One glutamate, on a helix of this calcium-binding protein from Chloroflexota, lies in the middle of the site where the starting nanobody sits.

Target sequence: MDKERLRDLFEEATVDCYDEDEQFTGIFYALAEGDLNFPLKARALGDLVEVVDLDGKNSSPRRGITALVRKGDQEYPVALADLEFVDPDPASAEWLEVYRYWLSLTW

Starting nanobody: EVQLQASGGGFVQPGGSLRLSCAASGSTSNVKLIGWFRQAPGKEREFVSAISLGSTGNSYYADSVKGRFTISRDNSKNTVYLQMNSLRAEDTATYYCAPARLRYRRIIPEYWGQGTQVTVSS

The two are predicted to dock like this:
Amino acid sequence: MDKERLRDLFEEATVDCYDEDEQFTGIFYALAEGDLNFPLKARALGDLVEVVDLDGKNSSPRRGITALVRKGDQEYPVALADLEFVDPDPASAEWLEVYRYWLSLTW
Amino acid sequence: EVQLQASGGGFVQPGGSLRLSCAASGSTSNVKLIGWFRQAPGKEREFVSAISLGSTGNSYYADSVKGRFTISRDNSKNTVYLQMNSLRAEDTATYYCAPARLRYRRIIPEYWGQGTQVTVSS
């Protein structure tokens, strides 16, 4: 994704935000209720899982975004940043990059 | 792909109540929100209410309906309800349910199905 589009998407998610906490909230809902297309294939420490949702209760500016992943009959939380996505659709890929961009600014 | 069917409209006096139903069939796995929208004659379609199908469980309301309308869902029946209380003449419209997404702090419908008519008149 080119840098101009990345900044456009980031600005759309963080419009009228005054601090990092508000930016996080905007990005979280843009992903959770916006353009992340579940399920998403990913690897968690090499293990193939499916991301089926984001976990709002375990997501915060200090923790980052937590994903709910499924493997077989089990679902469990994994930090979104710790997942390596496998061939995500274009819209999901762009928004995952927006989240990684926000992380780079706040770390 | 998801298919949504709105129903439950009717004729009611001011101050009355109606409950609209939005039944989902097909795949809901990639549906973020189900939203209610309305269009009065001569006006543009406007947002009424929406509910998240994801883990957040958020409900959203237009200012004009807050306190009078309640959105809810029954996951076992794949159905979303809009309970409309204290109805006013200005609530007269065709009501549509649609799959929706949050974009730029707005709830944007992805497509429109057939609506159900709500008429509030003496």

That glutamate is target E33, contacted by binder K32, T56, Y60 and L102. Around it are the target's aromatic F28, Y29 and F38 and its acidic D35 and D53, while CDR3 reaches out to target E12 and V15. Numbering is sequential along each chain, not by an antibody scheme.

Nothing here is measured: structures and binding effects alike are computational predictions. Each round edits the template, meaning the best binder so far.

## Round 1: S52D+L102E

When it comes to S52D+L102E, predicted binding gets much worse, and the template stays. Binder L102 in CDR3 rests against target Y29 and E33, while S52 in CDR2 grazes that same glutamate. The variant cannot be placed reliably. Two new carboxylates beside an existing one suggest charge repulsion, though neither edit is tested alone.

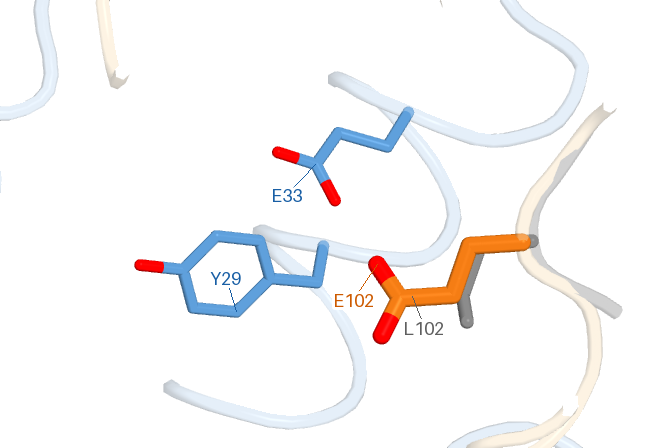
L102E laid onto the template's pose, with the old side chain gray, the new one orange, and target Y29 and E33 blue. Each close-up shows one of several predicted models, with close polar atoms joined by dashes; only those that persist from model to model count as bonds in the text.

## Round 2: K32L+L33K

Binding-wise, the K32L+L33K variant is predicted to be severely impaired and is dropped. In CDR1, binder K32 hydrogen-bonds to the backbone of target A32 and L36, whereas binder L33 only brushes target E33. No dependable pose emerges. Leucine's side chain cannot donate hydrogen bonds, and a lysine one position along probably points the wrong way to substitute.

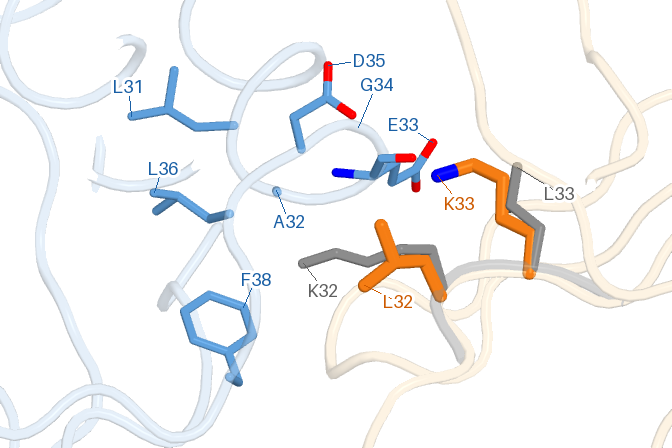
K32L+L33K laid onto the template's pose, beside target A32, E33, L36 and F38.

## Round 3: S29G+L102T

Engineered into the template, S29G+L102T tightens predicted binding, and both edits carry forward. Binder T102 gives up leucine's contact with target Y29, but keeps the backbone hydrogen bond to target E33 and adds another through its hydroxyl. Binder G29 loses serine's faint touch on target F38. Meanwhile binder R105 spreads onto target A13, T14 and C17, although binder N30 and T56 shed contacts. Either edit could be responsible.

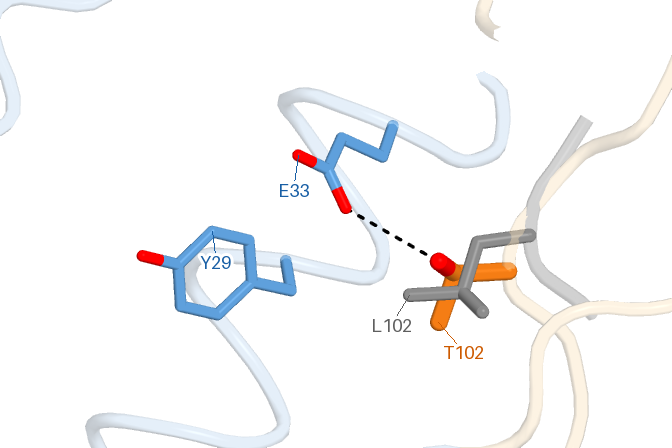
L102T beside target Y29 and E33.

## Round 4: T102L+I107V

Scoring of T102L+I107V places its predicted binding far below the template, which is kept. Binder L102 regains target Y29 but makes neither of threonine's hydrogen bonds to target E33. The pose shifts, and binder R101 loses its salt bridge to target D35. Binder position 107 has no lasting target contact with either side chain, so any effect there is presumably indirect, perhaps through CDR3's shape.

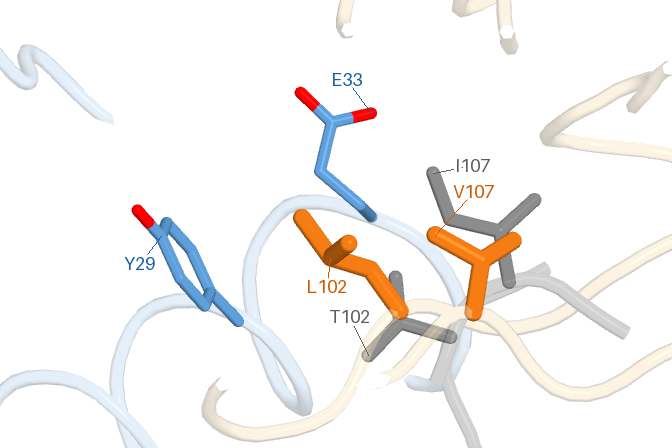
T102L+I107V, shown with target Y29 and E33.

## Round 5: T102L+Y104F

The predicted binding verdict on T102L+Y104F: worsened, so the pair is discarded. Binder L102 trades the hydroxyl's bond to target E33 for contact with target Y29, this time retaining the backbone bond. Binder F104 lies against target E12 as tyrosine does. Binder R105 withdraws from target A13, T14 and C17, which may contribute to the loss.

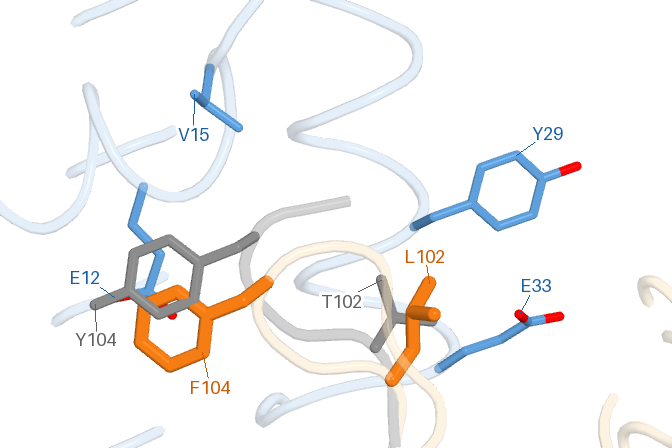
T102L+Y104F with target E12, V15, Y29 and E33.

## Round 6: G54R+T102L

Now, with G54R+T102L, predicted binding gets much better, and this becomes the template. In CDR2, binder G54 hardly reaches target D53; arginine forms a salt bridge with it and also leans on target F38. Binder N30 and K32 close in on that ring too. Binder L102 makes the same trade as in round 5. Since T102L also appears in two losing pairs, the likelier source of the gain is R54, a long cation meeting a nearly unused acid.

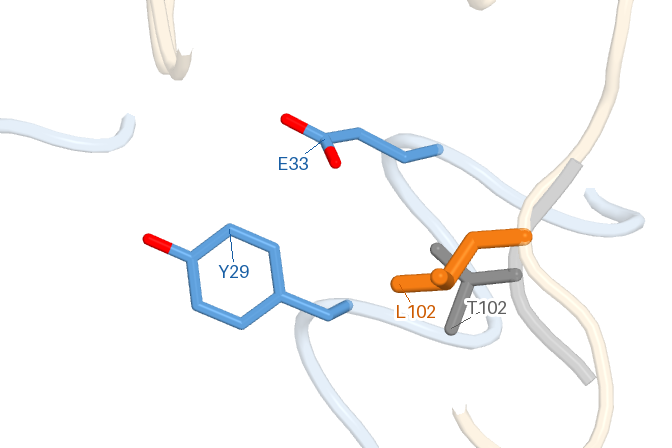
T102L next to target Y29 and E33.

## Round 7: N58R+Y104Q

For binding, the N58R+Y104Q variant is computed to be improved, and both edits join the template. Binder R58 in CDR2 stays against target Y29 but lacks asparagine's hydrogen bonds to target Y29 and E33. Binder Q104 keeps the contact with target E12, and binder R54 gains one with target E33. These contacts do not clearly explain the gain; extra positive charge near an acidic surface may help.

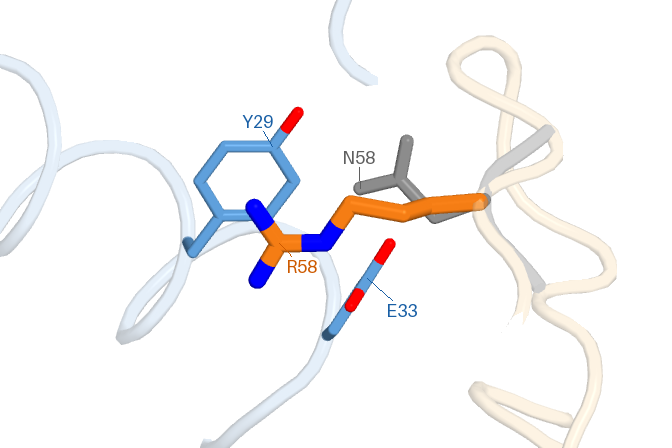
N58R with target Y29 and E33.

## Round 8: N30L+R58W

Built into the template, N30L+R58W greatly loosens predicted binding and is not kept. Binder N30 normally hydrogen-bonds to target N37 and the backbone of target F38, which leucine's side chain cannot do. Tryptophan replaces a flexible cation with a rigid ring beside target Y29. Both are plausible costs, but there is no trustworthy pose to inspect.

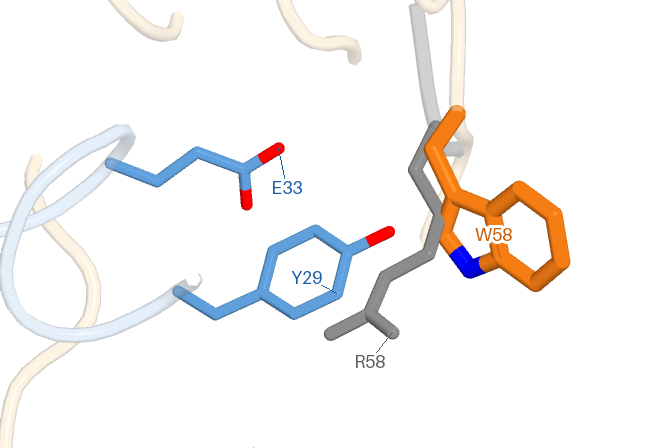
R58W laid onto the template's pose, near target Y29 and E33.

## Round 9: G29P+T56I

The prediction for G29P+T56I places it below the template, which stands. Binder I56 in CDR2 still touches target F28 and Y29 and adds target G56, but has no hydroxyl for the hydrogen bond to target E33. Binder P29 skims target F38 and V52 just as glycine does. The extra nonpolar contact may not repay the lost bond, though proline could also strain CDR1.

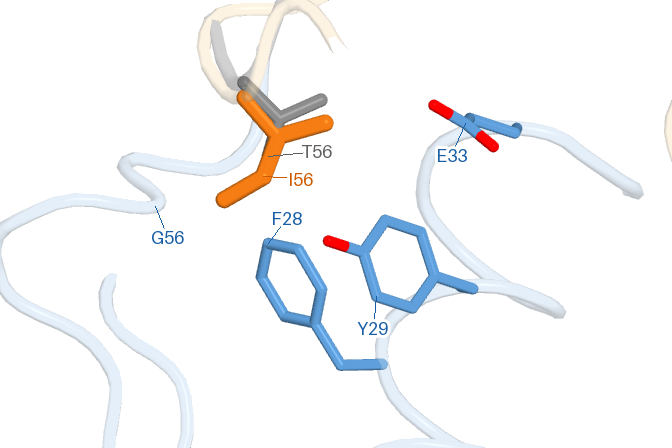
T56I among target F28, Y29, E33 and G56.

## Round 10: S52Y+R103G

The computed verdict on S52Y+R103G: binding greatly worsened, template retained. In the template, binder S52 hydrogen-bonds to target E33, and binder R103 forms a salt bridge with target D35. The variant finds no convincing placement. Tyrosine probably crowds a space suited to serine, while glycine removes the charge and may make CDR3 floppier.

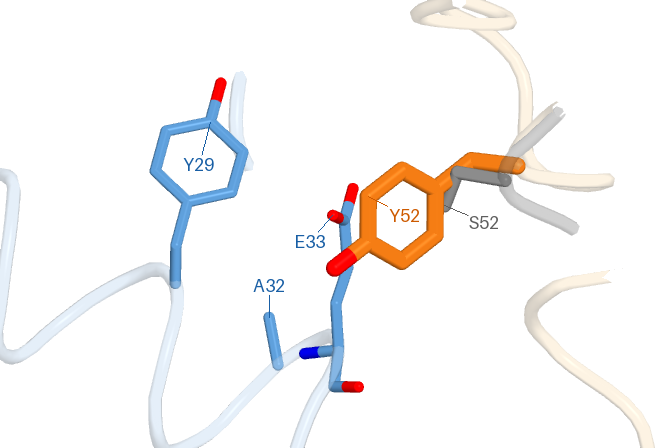
S52Y laid onto the template's pose, beside target Y29, A32 and E33.

## Round 11: N30R+K32W

When it comes to N30R+K32W, modelled binding gets worse, and neither edit is kept. Binder R30 touches target P39 in place of asparagine's hydrogen bonds to target N37 and F38. Binder W32 preserves the bond to the target L36 backbone and lies along target E33, N37 and F38, but is uncharged. Binder S52 and R54 also lose packing against target E33, suggesting that a bulkier CDR1 disturbs CDR2.

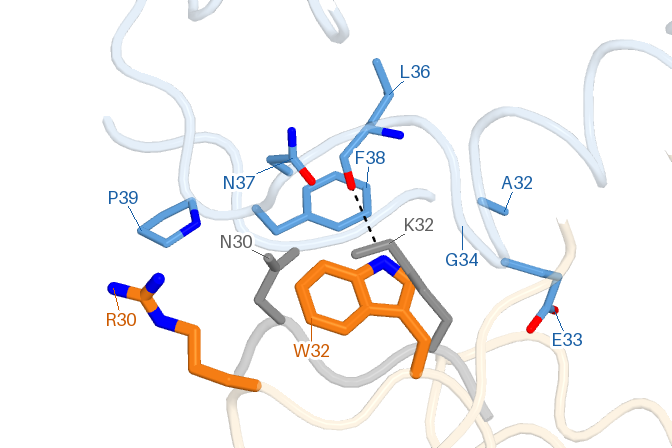
N30R+K32W with target E33, L36, N37, F38 and P39.

## Round 12: R58Q+L102P

Binding-wise, R58Q+L102P is expected to be badly impaired, so the template holds. Binder L102 shares a backbone-to-backbone hydrogen bond with target E33. Proline lacks an amide hydrogen and restricts the backbone, so it could disrupt that pairing, while binder Q58 removes a charge beside target Y29. Without a reliable pose, both explanations remain inferences.

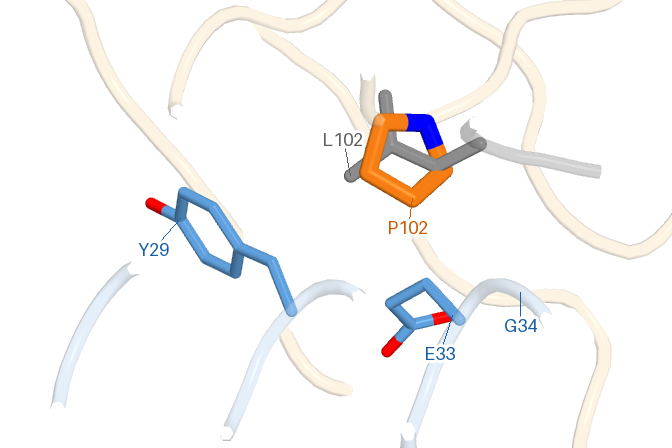
L102P with target Y29, E33 and G34.

## Round 13: R58A+L102F

Introduced into the template, R58A+L102F sharply loosens modelled binding and is set aside. Binder A58 no longer reaches target Y29. Binder F102 keeps leucine's contacts, but framework Y60 stops packing against target E33, and a regained salt bridge from binder R101 to target D35 does not compensate. The missing arginine, the larger ring or both could be at fault.

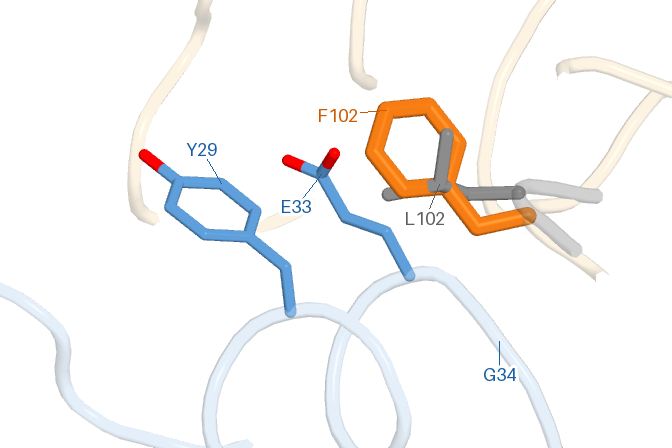
L102F beside target Y29, E33 and G34.

## Round 14: G29N+R105K

Scoring of G29N+R105K puts its predicted binding about level with the template, which remains in place. Binder K105 keeps contact with target V15 but loses arginine's hydrogen bond to its backbone. Binder N29 stays at the fringe of target F38 and V52. That hydrogen bond therefore looks dispensable, unless the edits offset each other.

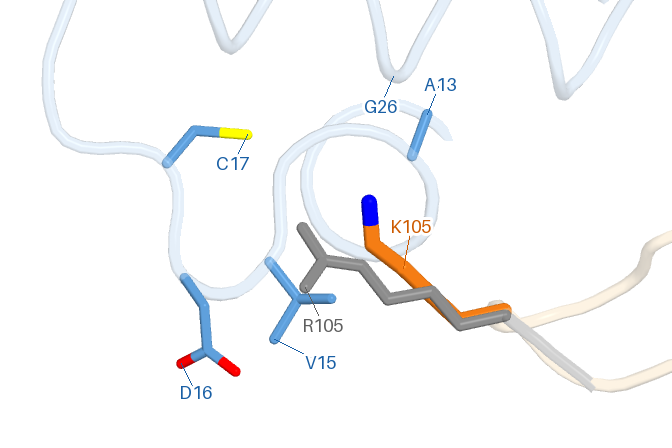
R105K near target A13, V15, D16 and C17.

## Round 15: G29P+R54N

The modelled verdict on G29P+R54N: binding much worsened, and the pair is dropped. Binder N54 is short and neutral, so the salt bridge to target D53 disappears and contact with target A32 and E33 fades. Binder P29 remains marginal, while binder N30 and K32 lose their packing on target F38. This fits an important role for R54, although proline's share is not isolated.

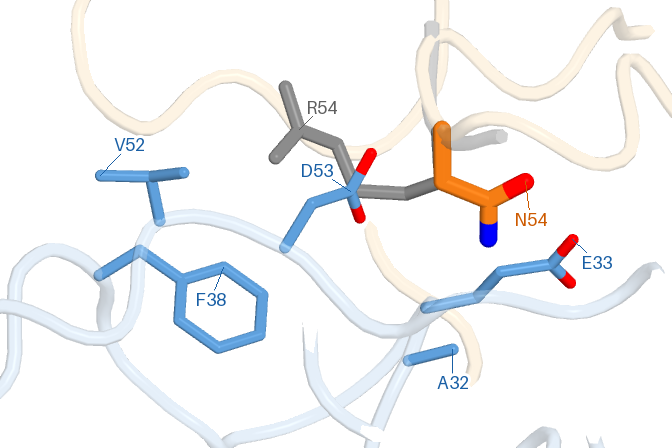
R54N with target A32, E33, F38 and D53.

## Round 16: N30V+S52T

With N30V+S52T, predicted binding gets far worse, leaving the template as it is. Binder V30 loses asparagine's hold on target N37 and F38 altogether. Binder T52 still hydrogen-bonds to target E33 but no longer nestles against it, and binder R54 loses contact with target A32 and E33. The missing amide is a likely cost, and threonine's extra methyl may be another.

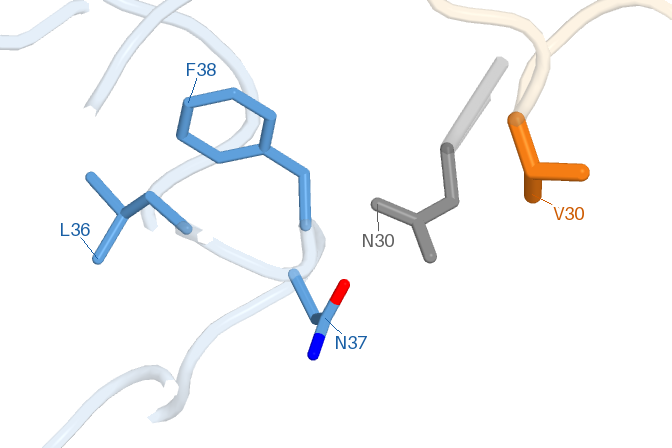
N30V beside target L36, N37 and F38.

## Round 17: K32R+R105P

In binding terms, K32R+R105P is predicted to be impaired and goes no further. Binder R32 adds hydrogen bonds to target G34 and N37 but leaves target F38. Binder P105 lets go of target V15, and neighbouring binder Q104 comes off target E12. Proline may reshape CDR3 enough to outweigh the new bonds, or arginine may simply fit less well than lysine.

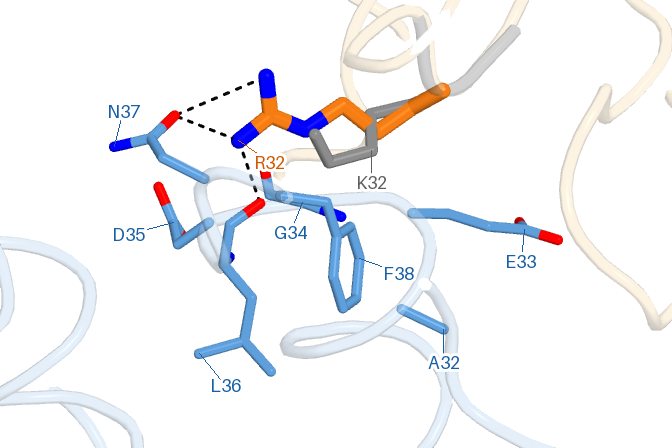
K32R with target E33, G34, L36, N37 and F38.

## Round 18: R101Y+Q104R

Engineered into the template, R101Y+Q104R greatly loosens computed binding and is rejected. Binder Y101 merely grazes target E33, losing arginine's hydrogen bonds to target N37 and the target G34 backbone. Binder R104 gains a salt bridge with target E12, but binder R54 loses its own with target D53. Net charge is unchanged, so where the cation sits appears to matter.

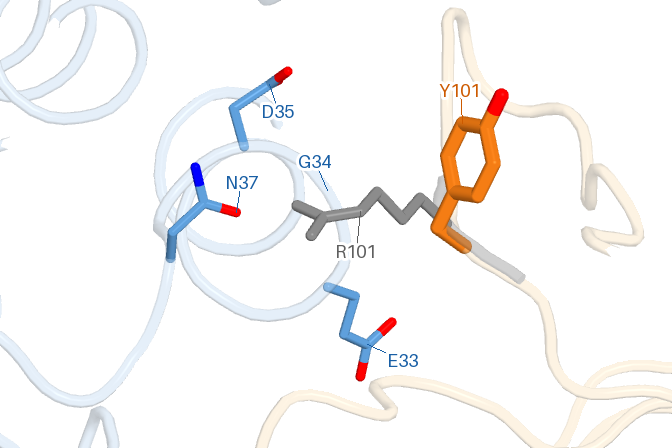
R101Y near target E33, G34, D35 and N37.

## Round 19: L102N+R103D

The prediction for L102N+R103D places it below the template, so neither edit is adopted. Binder N102 leaves target Y29 and adds a hydrogen bond to target E33, much as threonine does in round 3. Binder D103 forfeits the salt bridge to target D35 and brings a negative charge close to target E12. The charge reversal is the more obvious suspect, though it is not tested alone.

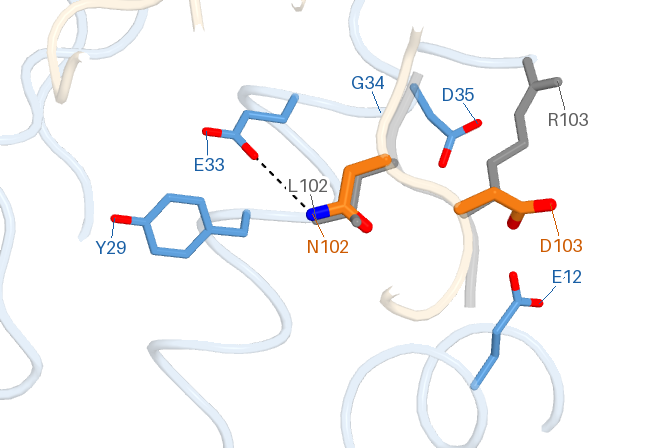
L102N+R103D with target E12, Y29, E33 and D35.

## What this target wants

The best design is the template from round 7, carrying S29G+G54R+N58R+Y104Q. It is predicted to bind far better than the start, with a confidently modelled interface.

Final nanobody: EVQLQASGGGFVQPGGSLRLSCAASGSTGNVKLIGWFRQAPGKEREFVSAISLRSTGRSYYADSVKGRFTISRDNSKNTVYLQMNSLRAEDTATYYCAPARLRQRRIIPEYWGQGTQVTVSS

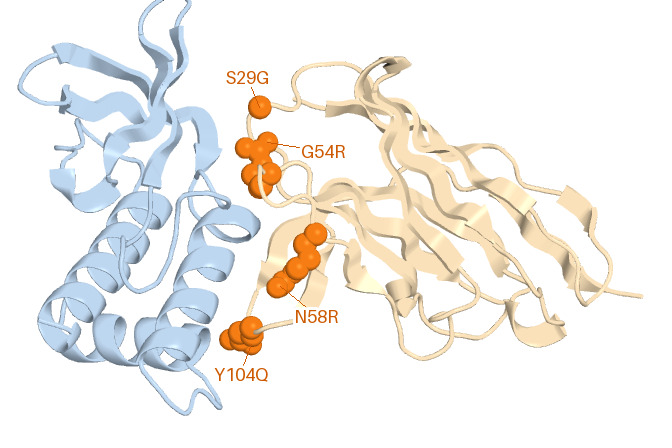
The final complex, with the target pale blue, the binder pale orange, and side chains that differ from the start as orange spheres.

The predictions favor long, positively charged side chains placed where they have partners: binder R54 at target D53, binder R103 at target D35, and binder K32 and R101 along the target backbone at L36 and G34. Since edits always come in pairs, each individual preference is an inference.

Around target E33, they favor small hydroxyl residues at binder 52 and 56, alongside framework Y60, and an intact backbone hydrogen bond from binder 102, where both leucine and threonine appear in improved designs. On the flanks, binder N30 supplies an amide for target N37 and F38, and binder R58 lies against target Y29. Binder positions 29 and 104 look more adaptable, and lysine seems acceptable at 105.

The predictions disfavor new acids near the target's carboxylates, hydrophobic replacements for hydrogen-bonding side chains, added aromatic bulk around target E33, and proline in the contacting stretch of CDR3.